The target is tyrosyl-tRNA synthetase from Pseudomonadota.

Target sequence: MYRFLKFFTFMSIEEINALEEEDKNSGQAPRAQRVLAEQVTRLVHGEEGLTAAKRITDSLFSGAIADLTQADLEQLAQDGMPTIELEKGNDLQQALVNAELVPSRGQARTMIGSNAVSINGEKQDNPEYVFEEKDFLFGHYSILRRGKKHYCLVIWK

Starting minibinder: DDDFDRDLLYVKFFTMFAIRGIDRLLAAVEREGGSERSRERRRILLILKRIAEELQRFAARYDDDDD

Here is the predicted structure of the unmutated complex.
């Protein structure tokens, strides 16, 4: 990991060595991995693309999904998130199955009931929920989350 | 904790952005043909893609922690 940082980044050797020591002392594994992912993203998408990716990721983590623009959602659909298409009128259970966030409607019911599922950053605990107009960001998108780490973008047709 | 989960989320989304962007650039290089410049650009892009894929596999080790 740190050998790649030294070869493929603009960080000085001293900065890379300091980061390596910080990671060893913290016991928190992914900081060097985050920095390397950031540098690769900068090389591929430029500074503007990296800045947008950081802002979008922060909004996803915090649940501030209402802060995302239509351009942000288009970028997520193109490059940033697993994506499915669904017809309006579908229920939350089916969306979770199609999104591969749960393996079955039965598991979807369990996860919804245990408050593990969010629509656009807001928890939904009604297992019988059917998506409403308020759920369609710019009329076309919803972001589903299961737990802290599993996301899927729904494109509504 | 939140710092670990945040950094993990960054790795997941940054690598996805990077890989998909690299694939578009690779397609463009293929259309340019086999010049020495195009071959060097392709080599660099494949190295970057391999790095991003390794980081993606690292992040995937923690996907089951949400269960």
């Amino acid at each position: 990991m740190y050998r790649f940082l030294k070869f493929f980044t603009f960080m000085s050797i001293e900065e890379i060595n300091a980061l390596e020591e910080e990671d060893k002392n913290s016991g928190q594994a992914p900081r060097a991995q985050r920095v390397l992912a950031e540098q690769v993203t900068r090389l591929v998408h430029g500074e503007e693309g990296l800045t947008a990716a950081k802002r979008i990721t922060d909004s996803l983590f915090s649940g501030a999904i209402a802060d995302l623009t239509q351009a942000d959602l288009e970028q997520l659909a193109q490059d940033g998130m697993p994506t499915i298409e669904l017809e309006k009128g579908n229920d939350l259970q089916q969306a979770l199955v199609n999104a591969e966030l749960v393996p079955s409607r039965g598991q979807a019911r369990t996860m919804i009931g245990s408050n593990a599922v969010s629509i656009n950053g807001e928890k939904q605990d009604n297992p019988e929920y059917v998506f409403e107009e308020k759920d369609f960001l710019f009329g076309h998108y919803s972001i589903l989350r299961r737990g802290k780490k599993h996301y899927c973008l729904v494109i509504w047709k | 904790d939140d710092d670990f989960d945040r950094d993990l989320l960054y790795v997941k989304f940054f690598t996805m952005f990077a890989i998909r962007g690299i694939d578009r650039l690779l397609a463009a290089v293929e259309r340019e043909g086999g010049s020495e410049r195009s071959r060097e650009r392709r080599r660099i892009l494949l190295i970057l893609k391999r790095i991003a894929e390794e980081l993606q596999r690292f992040a995937a080790r923690y996907d089951d922690d949400d269960d």

All structures and binding effects here come from computation, not measurement.

With histidine in place of Leu9 and leucine in place of Phe14, the binder's predicted affinity increases over the starting design. His9, in the binder's first helix, keeps leucine's packing against target Thr57, Leu60, Phe61 and Tyr151 and adds hydrogen bonds to the backbone of Thr57 and Phe61. The smaller Leu14 stays on target Ala37, Glu38 and Ala53 but gives up Leu50 and Lys54. The new hydrogen bonds are a plausible source of the gain, though neither mutation is tested alone. Both carry forward as the running best.

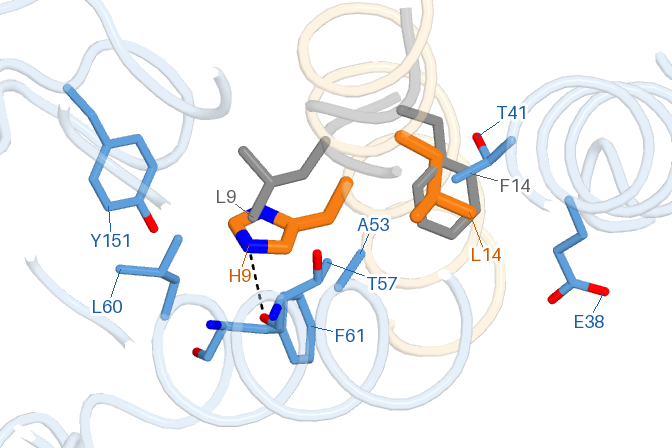
Leucine in place of Phe14 and histidine in place of Leu9 near target Thr41, Thr57 and Phe61, with old side chains gray, new ones orange and target residues blue. Only one of the repeated predictions is pictured each time, with dashes for its possible hydrogen bonds; the discussion ignores those that don't recur across predictions.

The variant with methionine in place of Ile22 and isoleucine in place of Asp63 is predicted to be affinity-neutral. Met22 covers target Val44 as isoleucine does, one greasy side chain standing in for another. Ile63, in the binder's second helix, stays against target His150 and also reaches Lys149. Neither mutation is kept.

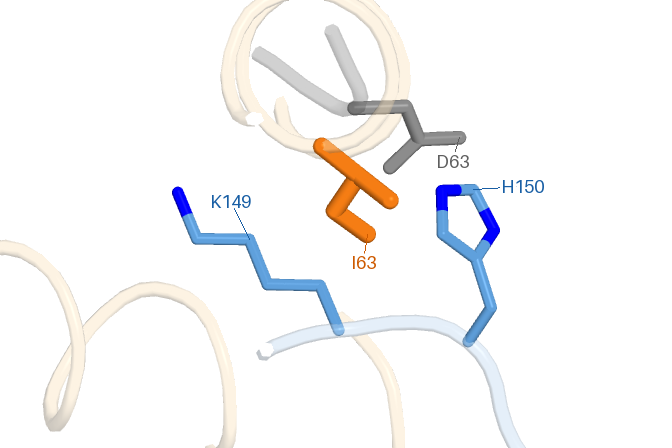
Isoleucine in place of Asp63, beside target Lys149 and His150.

Modelling of serine in place of Asp5, arginine in place of Tyr10 and isoleucine in place of Leu55 puts the variant below the running best. Ser5 loses the salt bridge to target Lys148. Arg10 pairs with target Asp58 but brings its positive charge close to Lys54, which may offset that benefit. Ile55 trades target Gln33 for Met1.

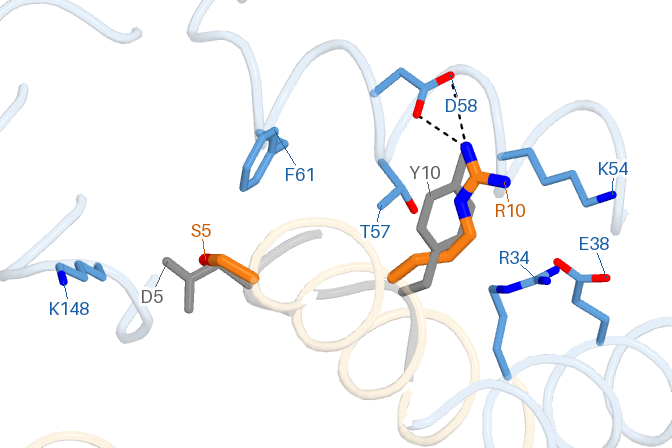
Arginine in place of Tyr10 and serine in place of Asp5, with target Lys54, Asp58, Phe61 and Lys148.

The computed read on alanine in place of both Phe4 and Phe17, with glutamate in place of Asp66, is a large loss in affinity. Ala17 retains the backbone hydrogen bonds to target His45 and Asp79, but a methyl group cannot cover Ala53, Gln75 and Gly80 as the ring does. Ala4 comes off target Ala29 and Pro30, and Glu66 finds no lasting partner. Removing two aromatic surfaces probably accounts for much of the drop.

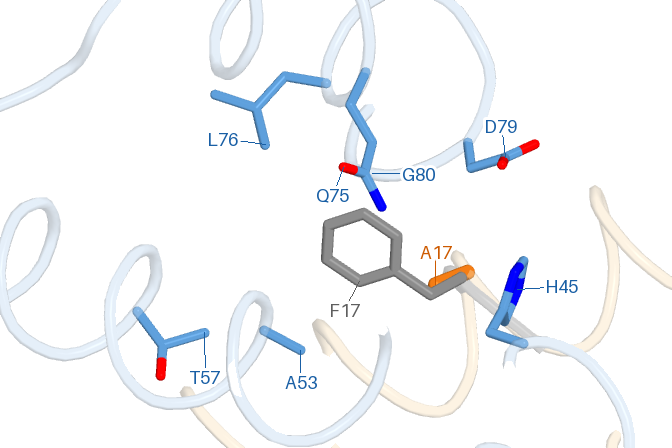
Alanine in place of Phe17, among target His45, Ala53, Gln75, Asp79 and Gly80.

With phenylalanine in place of both Lys12 and Arg61, the binder is expected to hold the target less firmly. Lys12 donates a hydrogen bond to the backbone of target Lys149, which a phenyl ring cannot do. Phe61 gives up arginine's salt bridge to target Glu20 and settles on nothing else. Neither ring finds packing to replace the polar contact.

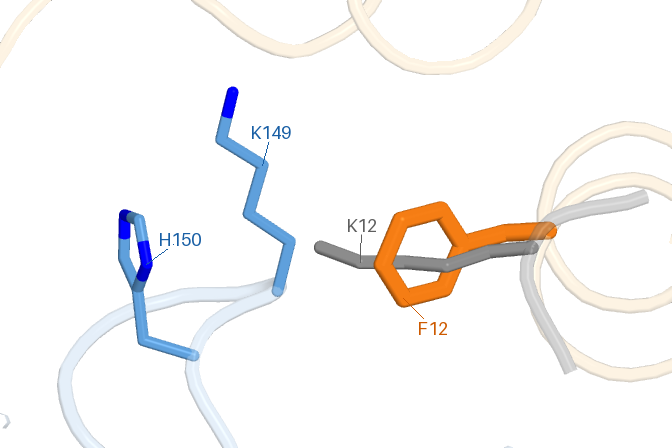
Phenylalanine in place of Lys12, near target Lys149 and His150.

Following proline in place of Asp5, alanine in place of Gly21 and glutamate in place of Leu55, predicted affinity decreases sharply from the running best. The binder shifts on the target. Glu55 forms a hydrogen bond to the backbone of target Ala37 but sets a charge against nonpolar Leu36 and Ala37, a likely cost. Pro5 loses the bridge to target Lys148 and may disturb the helix, while Ala21 picks up target His45.

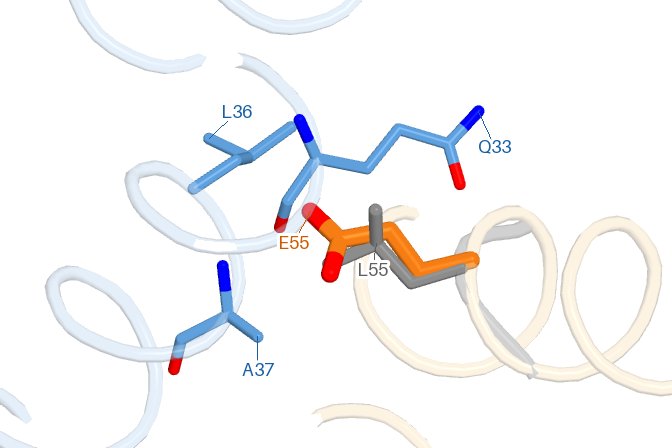
Glutamate in place of Leu55 by target Gln33, Leu36 and Ala37, with the old binder laid onto the new pose.

The variant with serine in place of Phe13, methionine in place of Ala18 and asparagine in place of Arg24 is strongly affinity-reducing in the model. Ser13 hydrogen-bonds to target Thr57 but leaves Leu60, Met81 and Tyr151, probably opening a hydrophobic gap. Neutral Asn24 cannot keep the salt bridge to target Asp79. Met18 adds packing on target Ala37 and Val40 without rescuing the variant.

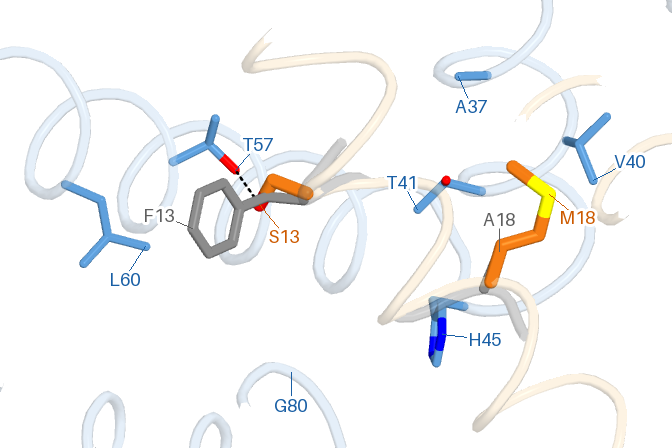
Serine in place of Phe13 and methionine in place of Ala18, with target Ala37, Val40, Thr57 and Leu60.

Computation places phenylalanine in place of Ile47, together with tyrosine in place of Arg50, level with the running best. Phe47 rests on target Phe8 instead of Thr9, and Tyr50 loses arginine's contact with target Ile13. Binder Arg61 also loses its bridge to target Glu20, suggesting that this edge of the interface contributes little. The running best is unchanged.

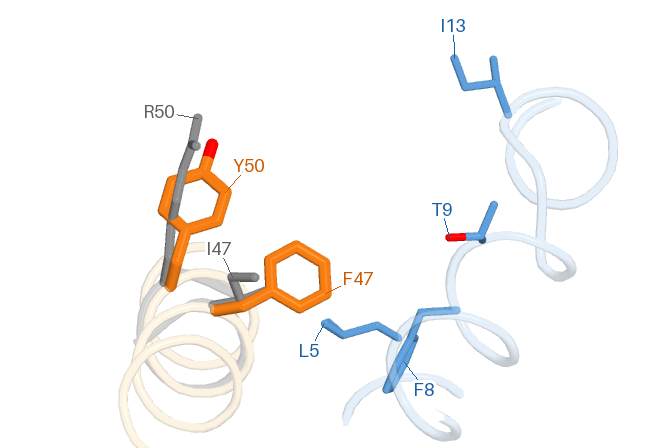
Phenylalanine in place of Ile47 and tyrosine in place of Arg50, near target Phe8, Thr9 and Ile13.

For serine in place of Asp7, isoleucine in place of Ala18 and alanine in place of Arg61, the prediction is a loss in affinity. Asp7 packs along target Ala29, Pro30, Arg31 and Arg34 and forms salt bridges with both arginines, whereas Ser7 touches only Pro30. Ala61 leaves target Glu20. Ile18 presses on target Ala37, Val40 and Thr41, and binder Leu14 loses its backbone hydrogen bond to Thr41. That bond also disappears in the Met18 variant, hinting at crowding.

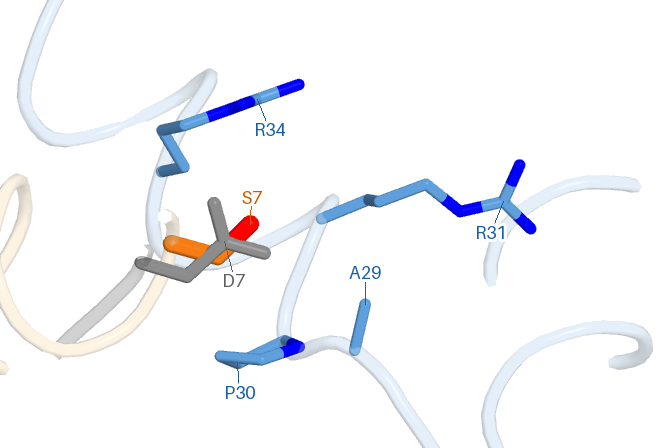
Serine in place of Asp7, beside target Ala29, Pro30, Arg31 and Arg34.

With alanine in place of Asp3, threonine in place of Asp7 and glutamine in place of Tyr10, the binder is predicted to hold the target more firmly. Thr7 gives up both salt bridges, so they appear dispensable, but unlike serine it keeps packing on target Ala29 and Arg34 as well as Pro30. Gln10 preserves the hydrogen bond to target Asp58 and the packing on Arg34 and Thr57 with a slimmer, uncharged side chain. Position 3 only grazes target Ala29 either way. The contacts do not clearly explain the gain, and all three mutations enter the running best together.

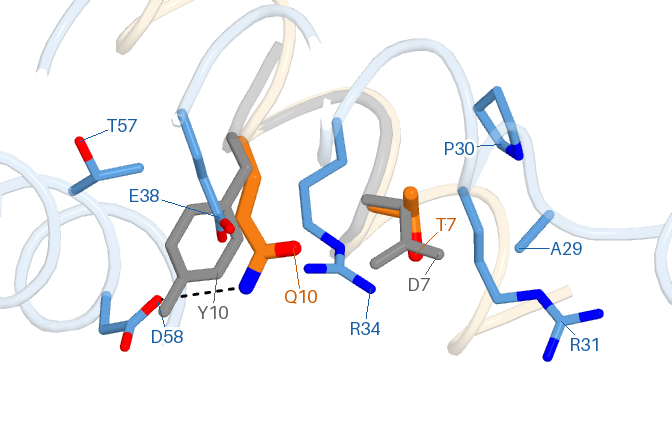
Threonine in place of Asp7 and glutamine in place of Tyr10, with target Pro30, Arg34, Thr57 and Asp58.

Following isoleucine in place of Leu8, lysine in place of Asp66 and alanine in place of Asp67, computed affinity is maintained. Position 8 is marginal to the interface with either residue. The binder's tail loses the hydrogen bonds from Asp66 to the backbone of target Lys148 and Lys149, and the bridge from Asp67 to target Arg146. Binder Asp65 gains a bond to the Lys148 backbone, so the tail may simply rearrange. None of the mutations is kept.

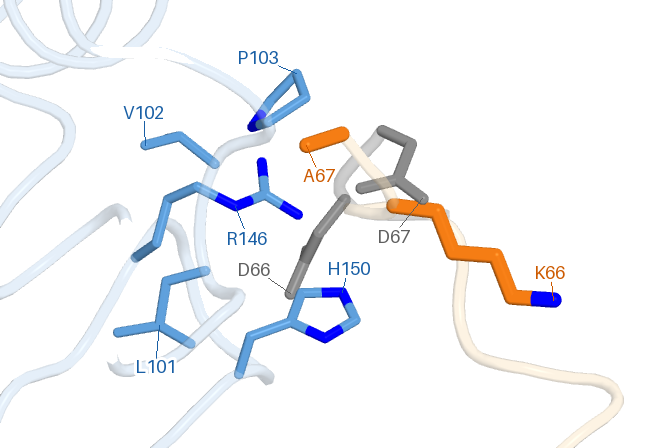
Lysine in place of Asp66 and alanine in place of Asp67 near target Arg146 and His150, with the old binder laid onto the new pose.

The variant with arginine in place of both His9 and Asp66 is predicted to reduce affinity greatly. Arg9 keeps only target Phe61, losing both backbone hydrogen bonds and the packing on Thr57, Leu60 and Tyr151. Arg66 makes no stable contact. Since lysine at 66 is tolerated, the likelier cause is a long, charged side chain at position 9, where compact ones fit.

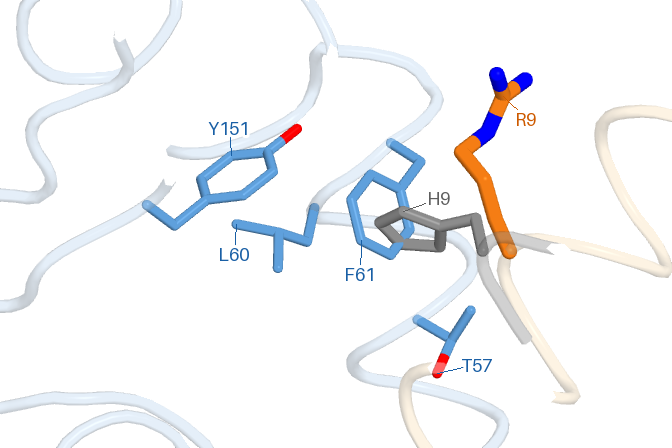
Arginine in place of His9, with target Thr57, Leu60, Phe61 and Tyr151.

Modelling of glutamine in place of Phe4, tyrosine in place of Phe13 and histidine in place of Leu14 puts the variant below the running best. Gln4 slips off target Pro30. Tyr13 leaves target Met81 and Tyr151 for Ala53, Ile56, Leu76 and Gly80, largely nonpolar surroundings that may suit its hydroxyl poorly. His14 adds a hydrogen bond to target Thr41 but loses Lys54. Binder Gln10 also loses its bond to target Asp58.

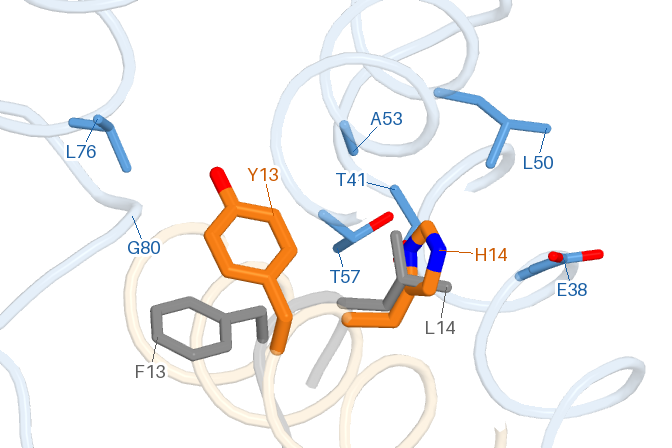
Histidine in place of Leu14 and tyrosine in place of Phe13, among target Thr41, Ala53, Thr57 and Leu76.

The model's read on aspartate in place of Gln10 and leucine in place of Phe13 is a loss in affinity. Asp10 forms a salt bridge with target Arg34 but sits close to the like charge of Asp58. As with arginine here, a charge seems to attract one neighbor only to repel another. Leu13 keeps target Thr57 and Leu60 but falls short of Met81 and Tyr151.

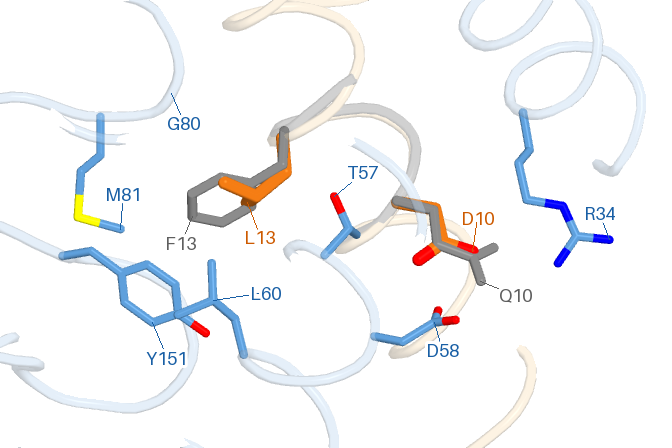
Leucine in place of Phe13 and aspartate in place of Gln10, with target Arg34, Asp58, Leu60, Met81 and Tyr151.

With tryptophan in place of Phe4, tyrosine in place of Phe17 and glycine in place of Leu25, the binder is expected to hold the target far less firmly. Trp4 keeps target Pro30 and adds Ala29. Tyr17 gains packing on target Thr41 and His45 but loses Ile56, Gly80 and the backbone hydrogen bond to Asp79, suggesting little room for its hydroxyl. Leu25 only brushes target Val44, although glycine there may weaken the binder's helix.

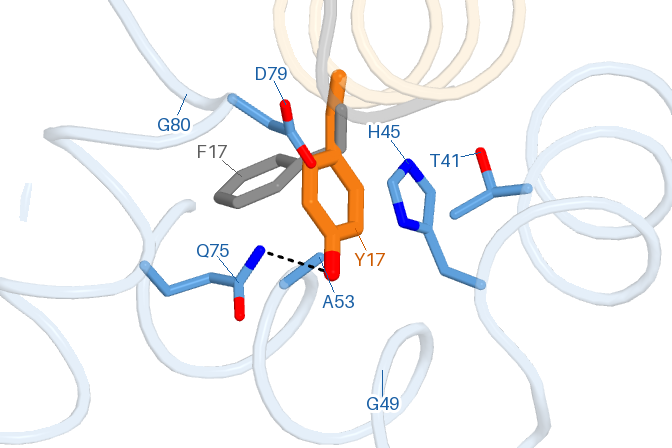
Tyrosine in place of Phe17, among target Thr41, His45, Ala53, Asp79 and Gly80.

Following histidine in place of Val11 and valine in place of Met16, predicted affinity falls far below the running best. His11 still lies against target Gln33 and Arg34, and Val16 against Gly80, so these contacts do not explain the drop. Elsewhere, binder Phe4, Leu14 and Phe17 lose target Pro30, Ala37 and Ile56 respectively, perhaps because the helix seats differently.

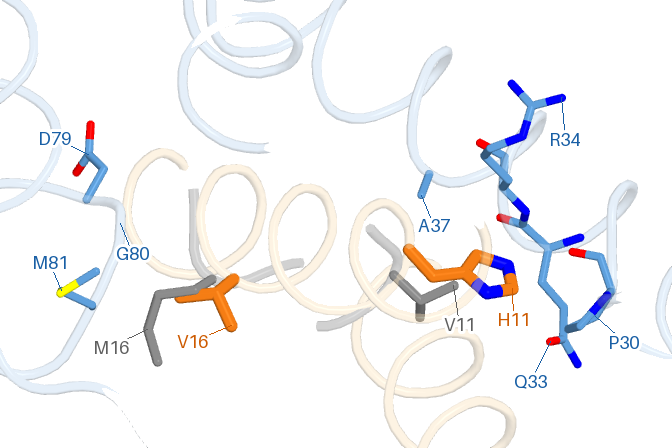
Histidine in place of Val11 and valine in place of Met16, with target Gln33, Arg34 and Gly80.

The best design overall carries Ala3, Thr7, His9, Gln10 and Leu14. It is predicted to bind far better than the start, with a confidently modelled interface.

Final sequence: DDAFDRTLHQVKFLTMFAIRGIDRLLAAVEREGGSERSRERRRILLILKRIAEELQRFAARYDDDDD

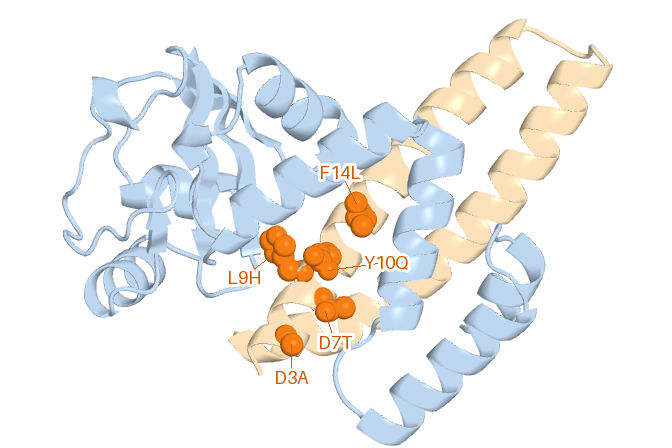
The final complex, with the target pale blue, the binder pale orange and side chains that differ from the start as orange spheres.

The predictions favor an interface carried by the binder's first helix, though every preference is inferred from combined mutations. Position 9 suits a compact ring that packs near target Leu60 and Tyr151 while hydrogen-bonding to the backbone of Thr57 and Phe61. Phenylalanine is favored at 13, reaching target Met81 and Tyr151, and at 17, between target Ala53 and Gly80. Leucine suits 14, threonine suits 7 beside target Pro30, and position 10 suits an uncharged hydrogen-bond partner for target Asp58. Binder Phe4, Val11, Lys12, Met16, Arg24 and Leu55 are best retained, while 22, 47, 50, 63 and the last two residues appear more tolerant. The predictions disfavor arginine at 9, either charge at 10, a charge at 55, bulk at 18, and smaller side chains or tyrosine at 13 and 17.